Antibody replacements at the interface with a LytTR family protein

The target is a LytTR family DNA-binding domain-containing protein from Flavobacteriaceae, possibly just one domain of it.

Target sequence: MFVRSDRRMIKIDFNAIIYIESYSDYIKIHLANETITTREAISAIEAKLPKEQFIRIHRSYILSIANITSFTHEEITINNKSLPISRSYKKDVLNILEKF

Starting antibody Fv, numbered sequentially along each chain: VH: QVQLTESGPGLVAPSQSLSITCTVSGFSLARYDFHWVRQPPGKGLEWLVVIDIDGDTDYNSALKSRLSISKDNSKSQVFLKMNSLQTDDTAMYYCARDGRETYWGQGTTLTVSS VL: DIELTQSPATLSVTPGDSVSLSCRASQSVESFLHWYQQKSHESPRLLIKYVSELQSGIPSRFSGSGSGTDFTLSINSVETEDFGMYFCQQEYSDPHTFGGGTKLEIK

Folding the sequences together gives this model.
Amino acid sequence: MFVRSDRRMIKIDFNAIIYIESYSDYIKIHLANETITTREAISAIEAKLPKEQFIRIHRSYILSIANITSFTHEEITINNKSLPISRSYKKDVLNILEKF
Amino acid sequence: QVQLTESGPGLVAPSQSLSITCTVSGFSLARYDFHWVRQPPGKGLEWLVVIDIDGDTDYNSALKSRLSISKDNSKSQVFLKMNSLQTDDTAMYYCARDGRETYWGQGTTLTVSS
Amino acid sequence: DIELTQSPATLSVTPGDSVSLSCRASQSVESFLHWYQQKSHESPRLLIKYVSELQSGIPSRFSGSGSGTDFTLSINSVETEDFGMYFCQQEYSDPHTFGGGTKLEIK
Repeated sequence: MFVRSDRRMIKIDFNAIIYIESYSDYIKIHLANETITTREAISAIEAKLPKEQFIRIHRSYILSIANITSFTHEEITINNKSLPISRSYKKDVLNILEKF
Repeated sequence: QVQLTESGPGLVAPSQSLSITCTVSGFSLARYDFHWVRQPPGKGLEWLVVIDIDGDTDYNSALKSRLSISKDNSKSQVFLKMNSLQTDDTAMYYCARDGRETYWGQGTTLTVSS
Repeated sequence: DIELTQSPATLSVTPGDSVSLSCRASQSVESFLHWYQQKSHESPRLLIKYVSELQSGIPSRFSGSGSGTDFTLSINSVETEDFGMYFCQQEYSDPHTFGGGTKLEIK
């Protein structure tokens, strides 16, 4: 996908994305060695992502499923971080993750 | 120490409104979901409402027209308001923190009587 | 609303007995089923979350099992402190509902 960052459109490979975070008016797209910041709504980013590769767990977090290392009913561990699962996402998130 | 403490008016006349405050300590209010649950004397538990970490709310549909929940993260307080009280609203009212670990307050008694 | 039916309503036992408490849902709640204990004049205490996840500080004699519509709380070798009310709760759909409870009492 392409996103606007620092007055440029940057191509981001879906396989390079670890997780995506909403912060204030910005989205942070976390890659292995860098973070790309873009001014977009997280729901707009979510709509561009392949559903089989990404999961929204929180109003502020979208995760790459392939990069998840563990989960509980309350949180998911990705890239050595534990991120909360919001109540409204929990049923769908757990149903999807428990199939793996 | 994680603590939740409910405070409210104790006794209220029918048709009046209730305001109950849950004051929390030992953790950040913004990181957890909060529920209000009531228990009439000698009866079971009835879930009322939740406010989640996103600020979204869901209400028991039977009571939704009379209930409102809000929170103030800076004061470490969660608020329950209930309008048009009736005698069958008499109960113990609990606030509960949900999430990684679950904690309940001691509860506060509301009696609705003329 | 999802109804949770608990049985038996009362269970009379001697300390040291092992017991099973049943909770049946009117429709599937998947794994969104929790168990609470409530002693007289106390607030509810969460024992088990998501069917089988034992909560911190809860003795290992408590365990949970089941899925979908049929759930069981088991207490291996009941102790005197275990007497009281036990409630199941579902968080699968709104409104979240509680079962009517099982009273565990001394024989």

All structures and changes in binding described here are predictions, not measurements.

The first design, heavy p.Asp58Met/light p.Tyr50Ser, is expected to reduce affinity greatly relative to the starting antibody, which serves as the reference. Heavy Asp58 in CDR-H2 forms a salt bridge with target Arg87, while light Tyr50 in CDR-L2 lies against target His73 and hydrogen-bonds to target Glu74 and Lys90. Methionine has no charge and serine little reach, so either may contribute. The variant cannot be placed reliably on the target.

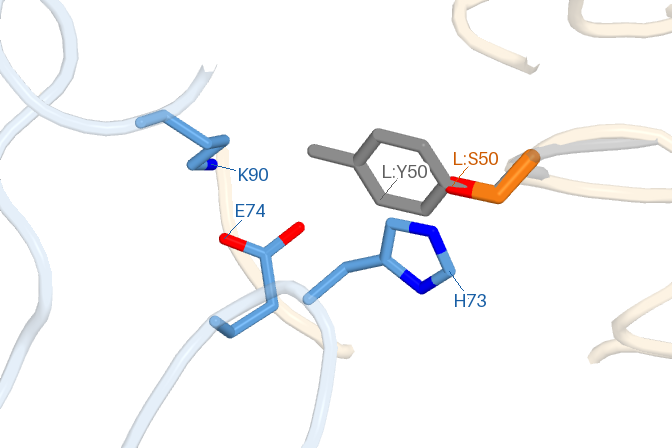
Light p.Tyr50Ser is laid onto the reference pose near target His73, Glu74 and Lys90, with the old side chain gray, the new one orange and target residues blue. The close-ups each come from a single predicted structure, whose polar contacts are dashed; the text goes by what most predictions agree on, which may be fewer bonds.

Light p.Asp94Glu is expected to leave affinity about the same. The longer CDR-L3 side chain turns a marginal contact with target Arg87 into a salt bridge, but heavy Asp58 stops packing against that arginine. The gain and loss may cancel, and the reference is kept.

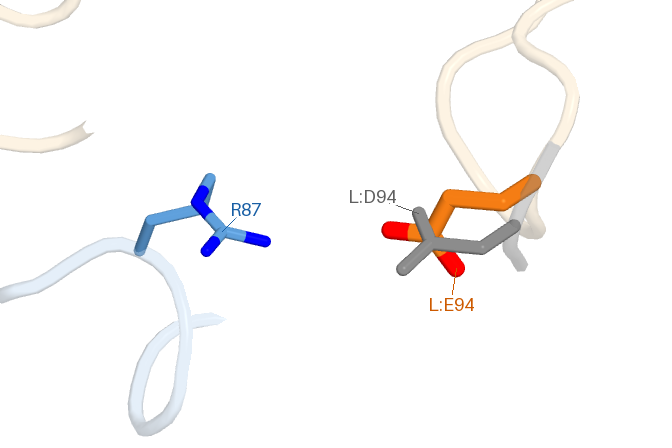
Light p.Asp94Glu is shown with target Arg87.

With heavy p.Asp54Tyr/light p.Ser31Gln, affinity is expected to fall. Heavy Asp54 in CDR-H2 makes a salt bridge and a backbone hydrogen bond with target Arg59, and another hydrogen bond with target Ser86. Light Ser31 in CDR-L1 only grazes target His73. A bulky ring may fit the polar site of heavy Asp54 poorly, but without a dependable model of the complex, the cause remains open.

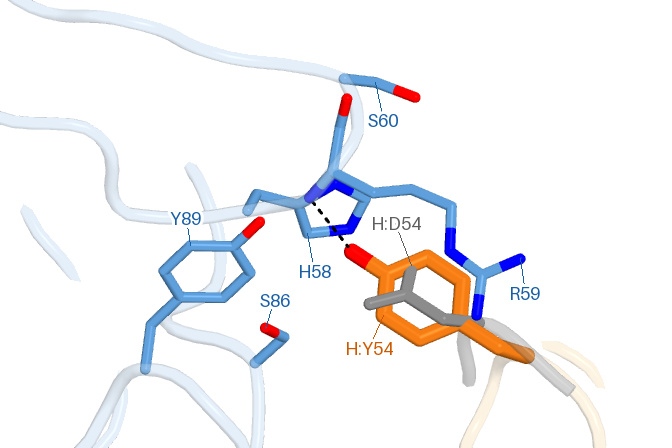
Heavy p.Asp54Tyr is shown with target His58, Arg59 and Ser86.

A large reduction in affinity is expected for heavy p.Asp33Phe. The original CDR-H1 aspartate makes little contact with target Arg87, yet its replacement leaves no convincing binding pose. Phenylalanine probably crowds the arginine and removes a favorable negative charge nearby. A position with few contacts can still constrain the design.

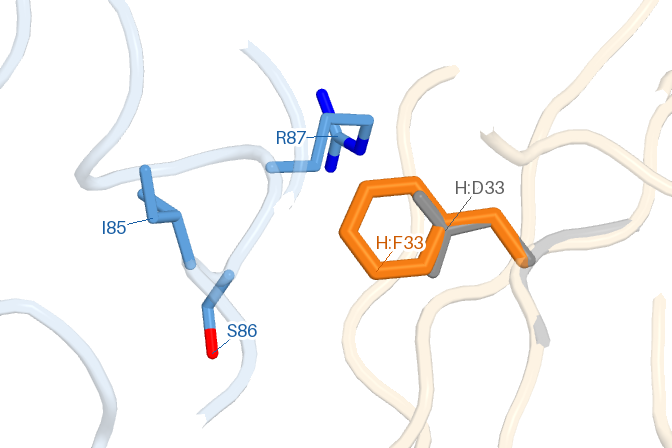
Heavy p.Asp33Phe is laid onto the reference pose beside target Ile85, Ser86 and Arg87.

Heavy p.Leu29Ile/p.Thr57Leu is expected to have little effect on affinity. Neither leucine nor isoleucine at heavy position 29 in CDR-H1 touches the target consistently, and heavy Leu57 in CDR-H2 gives up only the threonine's faint contact with target Arg87. Both positions appear peripheral, and the replacements are not retained.

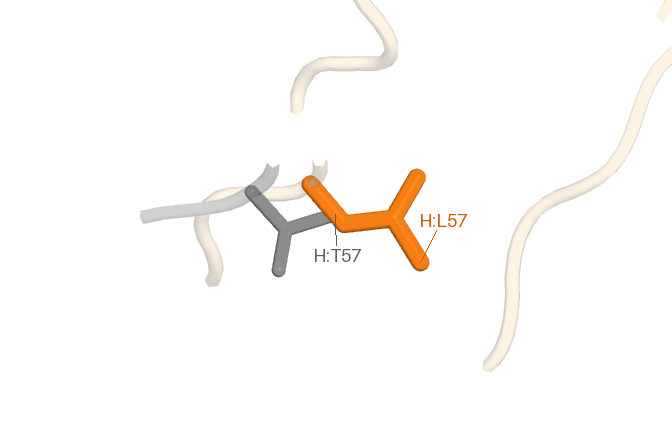
Heavy p.Thr57Leu is shown with no target residue close enough to draw.

Heavy p.Val50Asp is expected to reduce affinity. The CDR-H2 valine rests against target Arg87, and the aspartate variant has no well-defined pose. Although an acid might seem a natural partner for arginine, this one may be costly to bury or may repel heavy Asp52 and Asp58, which already engage that residue.

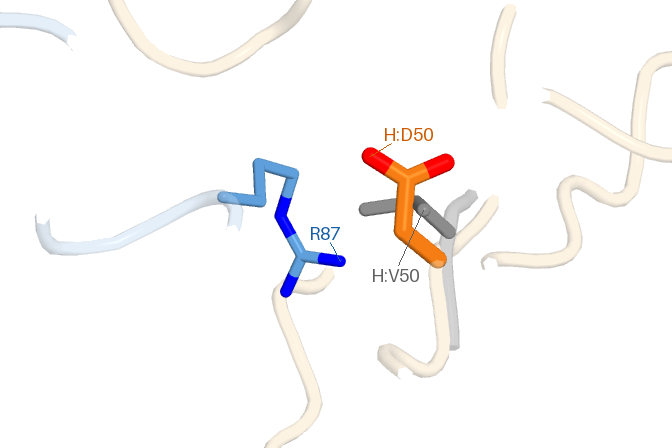
Heavy p.Val50Asp is shown with target Arg87.

The design heavy p.Gly99Tyr/light p.Glu91Asp is expected to enhance affinity. Where glycine in CDR-H3 scarcely reaches target Glu74, heavy Tyr99 packs against target Glu74 and Pro84 and hydrogen-bonds to target Glu75. Heavy Arg100 also gains a backbone hydrogen bond to target Glu74. Light position 91 in CDR-L3 has no consistent target contact before or after. A ring that fills space and carries a polar tip offers a plausible explanation, although neither replacement is tested alone. Both enter the new reference.

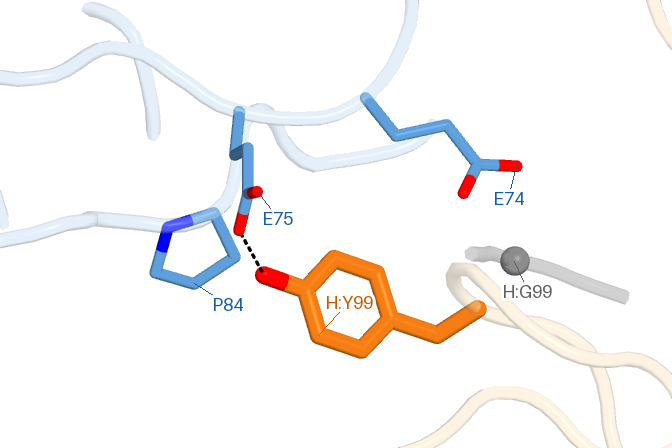
Heavy p.Gly99Tyr is shown with target Glu74, Glu75 and Pro84.

Against this reference, heavy p.Arg100Lys/light p.Tyr50Lys is expected to reduce affinity sharply. Heavy Arg100 in CDR-H3 forms a salt bridge with target Glu75, and light Tyr50 combines packing on target His73 and Glu74 with hydrogen bonds to target Glu74 and Lys90. The variant's position on the target is uncertain. Light Lys50 lacks the flat ring and may also be repelled by target Lys90.

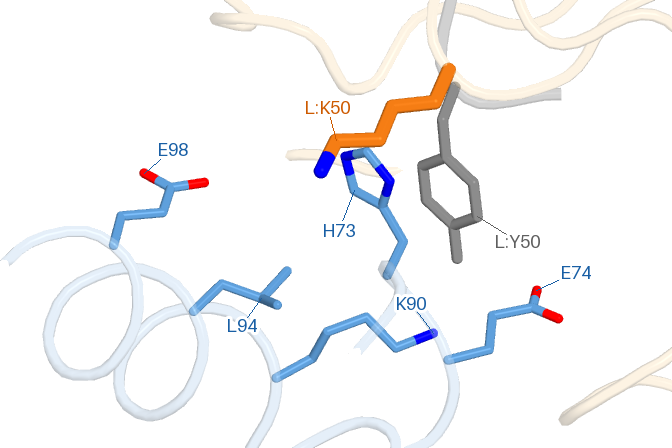
Light p.Tyr50Lys is laid onto the reference pose near target His73, Glu74 and Lys90.

For heavy p.Arg100Lys/light p.Lys49Arg, the expectation is reduced affinity. Heavy Lys100 keeps the salt bridge to target Glu75 but not the backbone hydrogen bond to target Glu74. At light framework position 49, arginine bridges to target Glu74 just as lysine does. Conserving charge seems insufficient, perhaps because geometry matters too. The milder loss here suggests that light Lys50 accounts for some of the preceding design's decline.

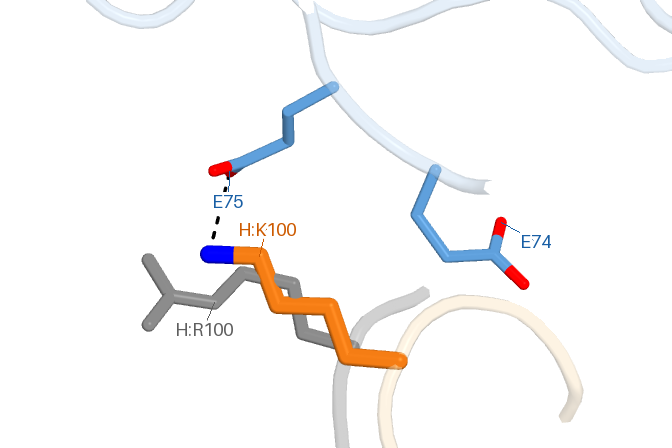
Heavy p.Arg100Lys is shown with target Glu74 and Glu75.

Heavy p.Asp33Asn/p.Asp54Asn is expected to lower affinity greatly, and no reliable pose emerges. The amides preserve shape but remove negative charge beside target Arg87 and Arg59, respectively, ruling out the salt bridge made by heavy Asp54. Charge therefore probably matters at one or both positions.

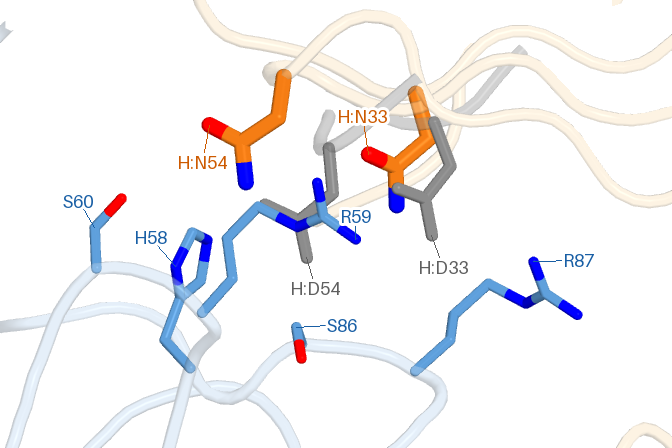
Heavy p.Asp33Asn/p.Asp54Asn is shown with target His58, Arg59, Ser86 and Arg87.

Affinity is expected to stay roughly level with heavy p.Asp54Glu/p.Asp58His. Heavy Glu54 packs against target His58, Arg59 and Ser86 and hydrogen-bonds to the latter two, while heavy Asp56 takes over the salt bridge to target Arg59. Meanwhile, heavy His58 lacks the aspartate's salt bridge to target Arg87, and heavy Val50 loses its packing there. Gains at one arginine may offset losses at the other, and the reference stands.

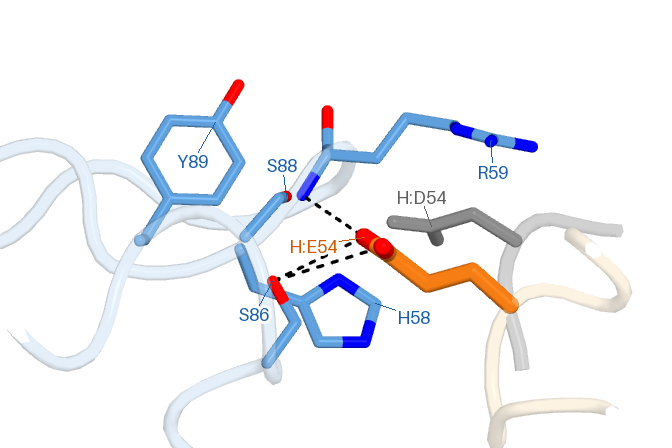
Heavy p.Asp54Glu is shown with target His58, Arg59 and Ser86.

Heavy p.Asp33Glu is expected to enhance affinity. Glutamate packs against target Arg87 and forms a salt bridge with it, where aspartate hardly makes contact. Heavy Asp52 gains packing and a hydrogen bond to the backbone of the same arginine, and heavy Ile53 settles against target Ser86. In exchange, heavy Val50 loses its packing and heavy Asp58 its salt bridge with target Arg87, and light Phe32 leaves target Lys91. One extra methylene apparently brings the charge within reach without the bulk of phenylalanine. This design becomes the reference.

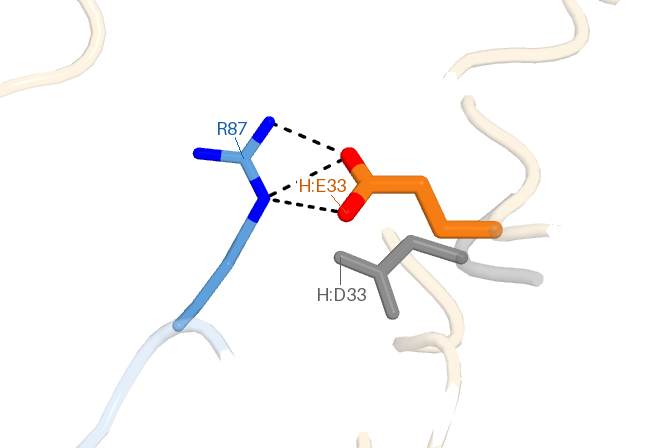
Heavy p.Asp33Glu is shown with target Arg87.

On this background, light p.Tyr50Ser alone is expected to reduce affinity. Serine touches and hydrogen-bonds to target His73 but loses the tyrosine's contacts with target Glu74 and Lys90. Heavy Asp98 in CDR-H3 also loses the salt bridge to target Arg87 that it has in the reference. New packing by light Phe32 and Lys49 does not seem to compensate, suggesting that the hydroxyl needs a ring to carry it across this site.

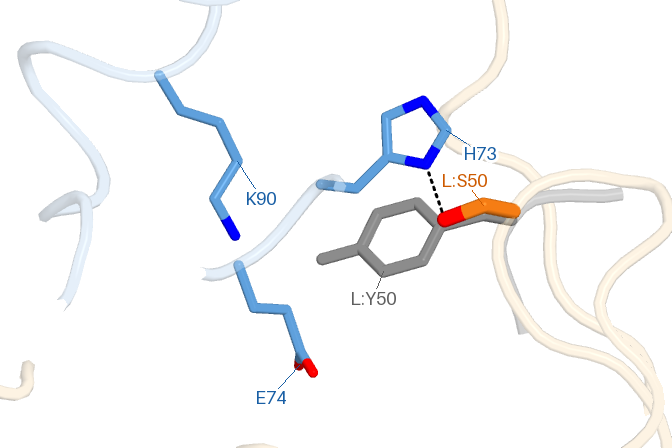
Light p.Tyr50Ser is shown with target His73, Glu74 and Lys90.

Lower affinity is expected from light p.Phe32Val. The CDR-L1 phenylalanine lies against Lys90 in a target helix, whereas valine makes no lasting contact. A broad ring can cover the hydrocarbon stem of a lysine, and valine is probably too short to do so.

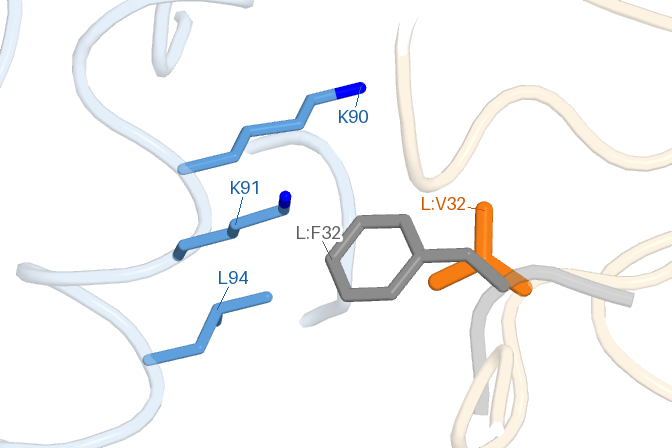
Light p.Phe32Val is shown with target Lys90, Lys91 and Leu94.

Heavy p.Tyr99Asp/p.Arg100Ala is expected to reduce affinity severely. It removes both the ring lying on target Glu74 and Pro84 and the positive charge paired with target Glu75, and the complex can no longer be modelled with confidence. Placing aspartate near these glutamates probably adds repulsion, though the separate costs are unknown.

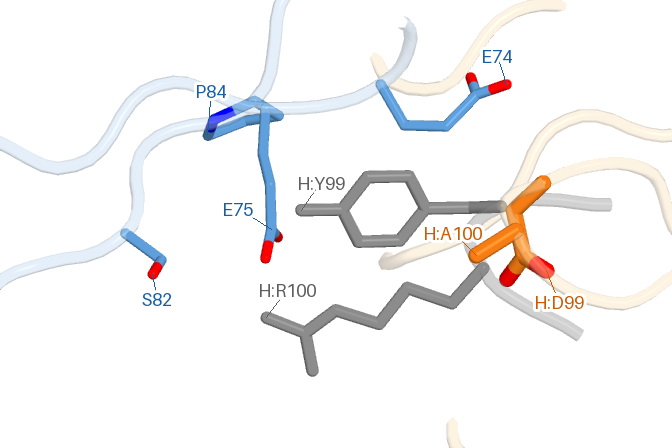
Heavy p.Tyr99Asp/p.Arg100Ala is shown with target Glu74, Glu75 and Pro84.

The pair heavy p.His35Tyr/p.Asp54Gln is expected to reduce affinity. Heavy Gln54 retains packing on target His58, Arg59 and Ser86 and hydrogen-bonds to the Arg59 backbone, Ser86 and Ser88, but it is uncharged. Heavy Tyr35 in CDR-H1 loses the histidine's slight contact with target Arg87, and heavy Asp52 and light Asp91 also lose contacts they make with that arginine in the reference. Either the missing charge or this disturbance could explain the result.

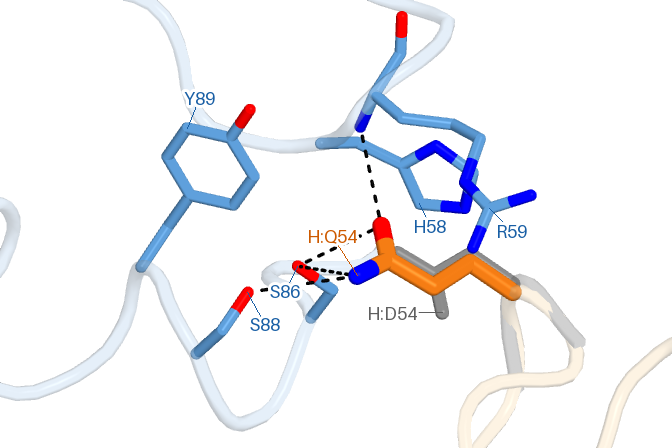
Heavy p.Asp54Gln is shown with target His58, Arg59, Ser86 and Ser88.

Little change in affinity is expected with light p.Glu53Asn. This CDR-L2 position loses its hydrogen bond to target His73, and light Tyr50 loses one to target Glu74, while light Phe32 gains packing on target Leu94. The bond to the histidine appears dispensable or readily offset. The reference is unchanged.

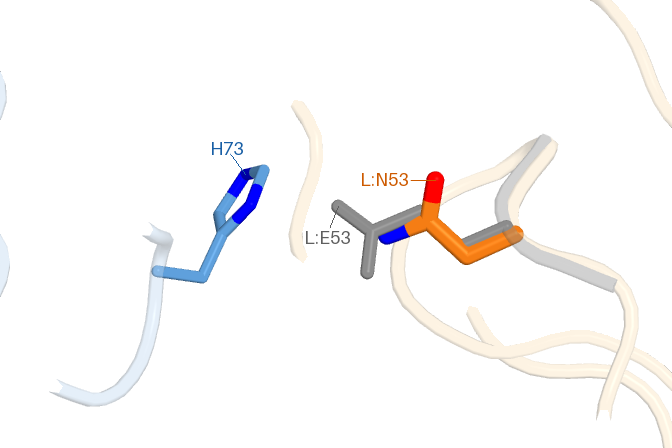
Light p.Glu53Asn is shown with target His73.

Heavy p.Asp54Glu by itself is expected to reduce affinity. Glutamate keeps the packing on target His58, Arg59 and Ser86 and forms a salt bridge with Arg59. At target Arg87, however, heavy Glu33 and Asp98 lose their salt bridges and heavy Asp52 its hydrogen bond, while heavy Val50 and Asp58 regain contact. The longer side chain may disturb the arrangement established with heavy Glu33, which could explain why it is tolerated in the earlier pairing with heavy His58 but not here.

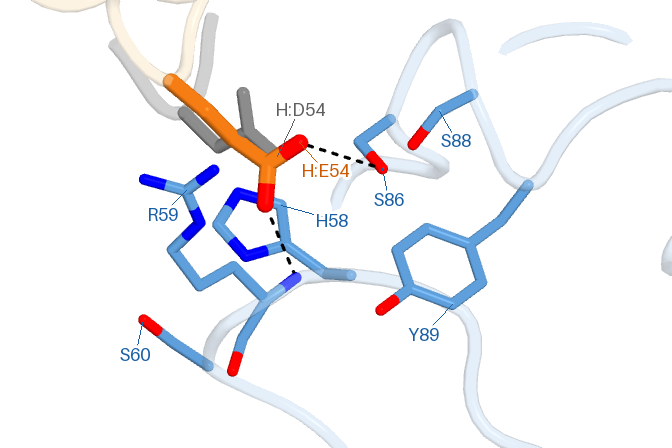
Heavy p.Asp54Glu is shown with target His58, Arg59 and Ser86.

The best design overall carries heavy p.Asp33Glu/p.Gly99Tyr and light p.Glu91Asp. It is expected to have much higher affinity than the starting antibody, and its modelled interface is moderately confident.

Final sequence: VH: QVQLTESGPGLVAPSQSLSITCTVSGFSLARYEFHWVRQPPGKGLEWLVVIDIDGDTDYNSALKSRLSISKDNSKSQVFLKMNSLQTDDTAMYYCARDYRETYWGQGTTLTVSS VL: DIELTQSPATLSVTPGDSVSLSCRASQSVESFLHWYQQKSHESPRLLIKYVSELQSGIPSRFSGSGSGTDFTLSINSVETEDFGMYFCQQDYSDPHTFGGGTKLEIK

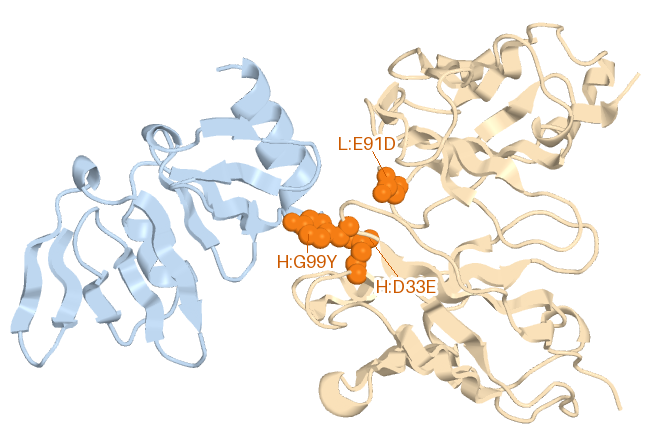
The final complex is shown with the target pale blue, the antibody pale orange and the side chains that differ from the start as orange spheres.

The predictions favor well-placed acids opposite the target's arginines. Target Arg87 forms salt bridges with heavy Glu33, heavy Asp98 and light Asp91, and a backbone hydrogen bond with heavy Asp52. Target Arg59 is met by heavy Asp54 and Asp56, with the short aspartate preferred at heavy position 54 in the final setting. Further acids need not help, as light Glu94 and heavy Asp50 illustrate.

Opposite target Glu74 and Glu75, the predictions favor positive charge from light Lys49 and heavy Arg100, together with tyrosines that both pack and hydrogen-bond. Heavy Tyr99 extends to target Pro84, and light Tyr50 spans target His73, Glu74 and Lys90. Light Phe32 and Tyr92 add aromatic cover for target Lys90 and Lys91. The changes to avoid, on these predictions, are shrinking the rings at light positions 32 and 50, putting a bulky nonpolar group at heavy position 33, neutralizing heavy positions 33 and 54 together, and making CDR-H3 more acidic where it faces the target's glutamates.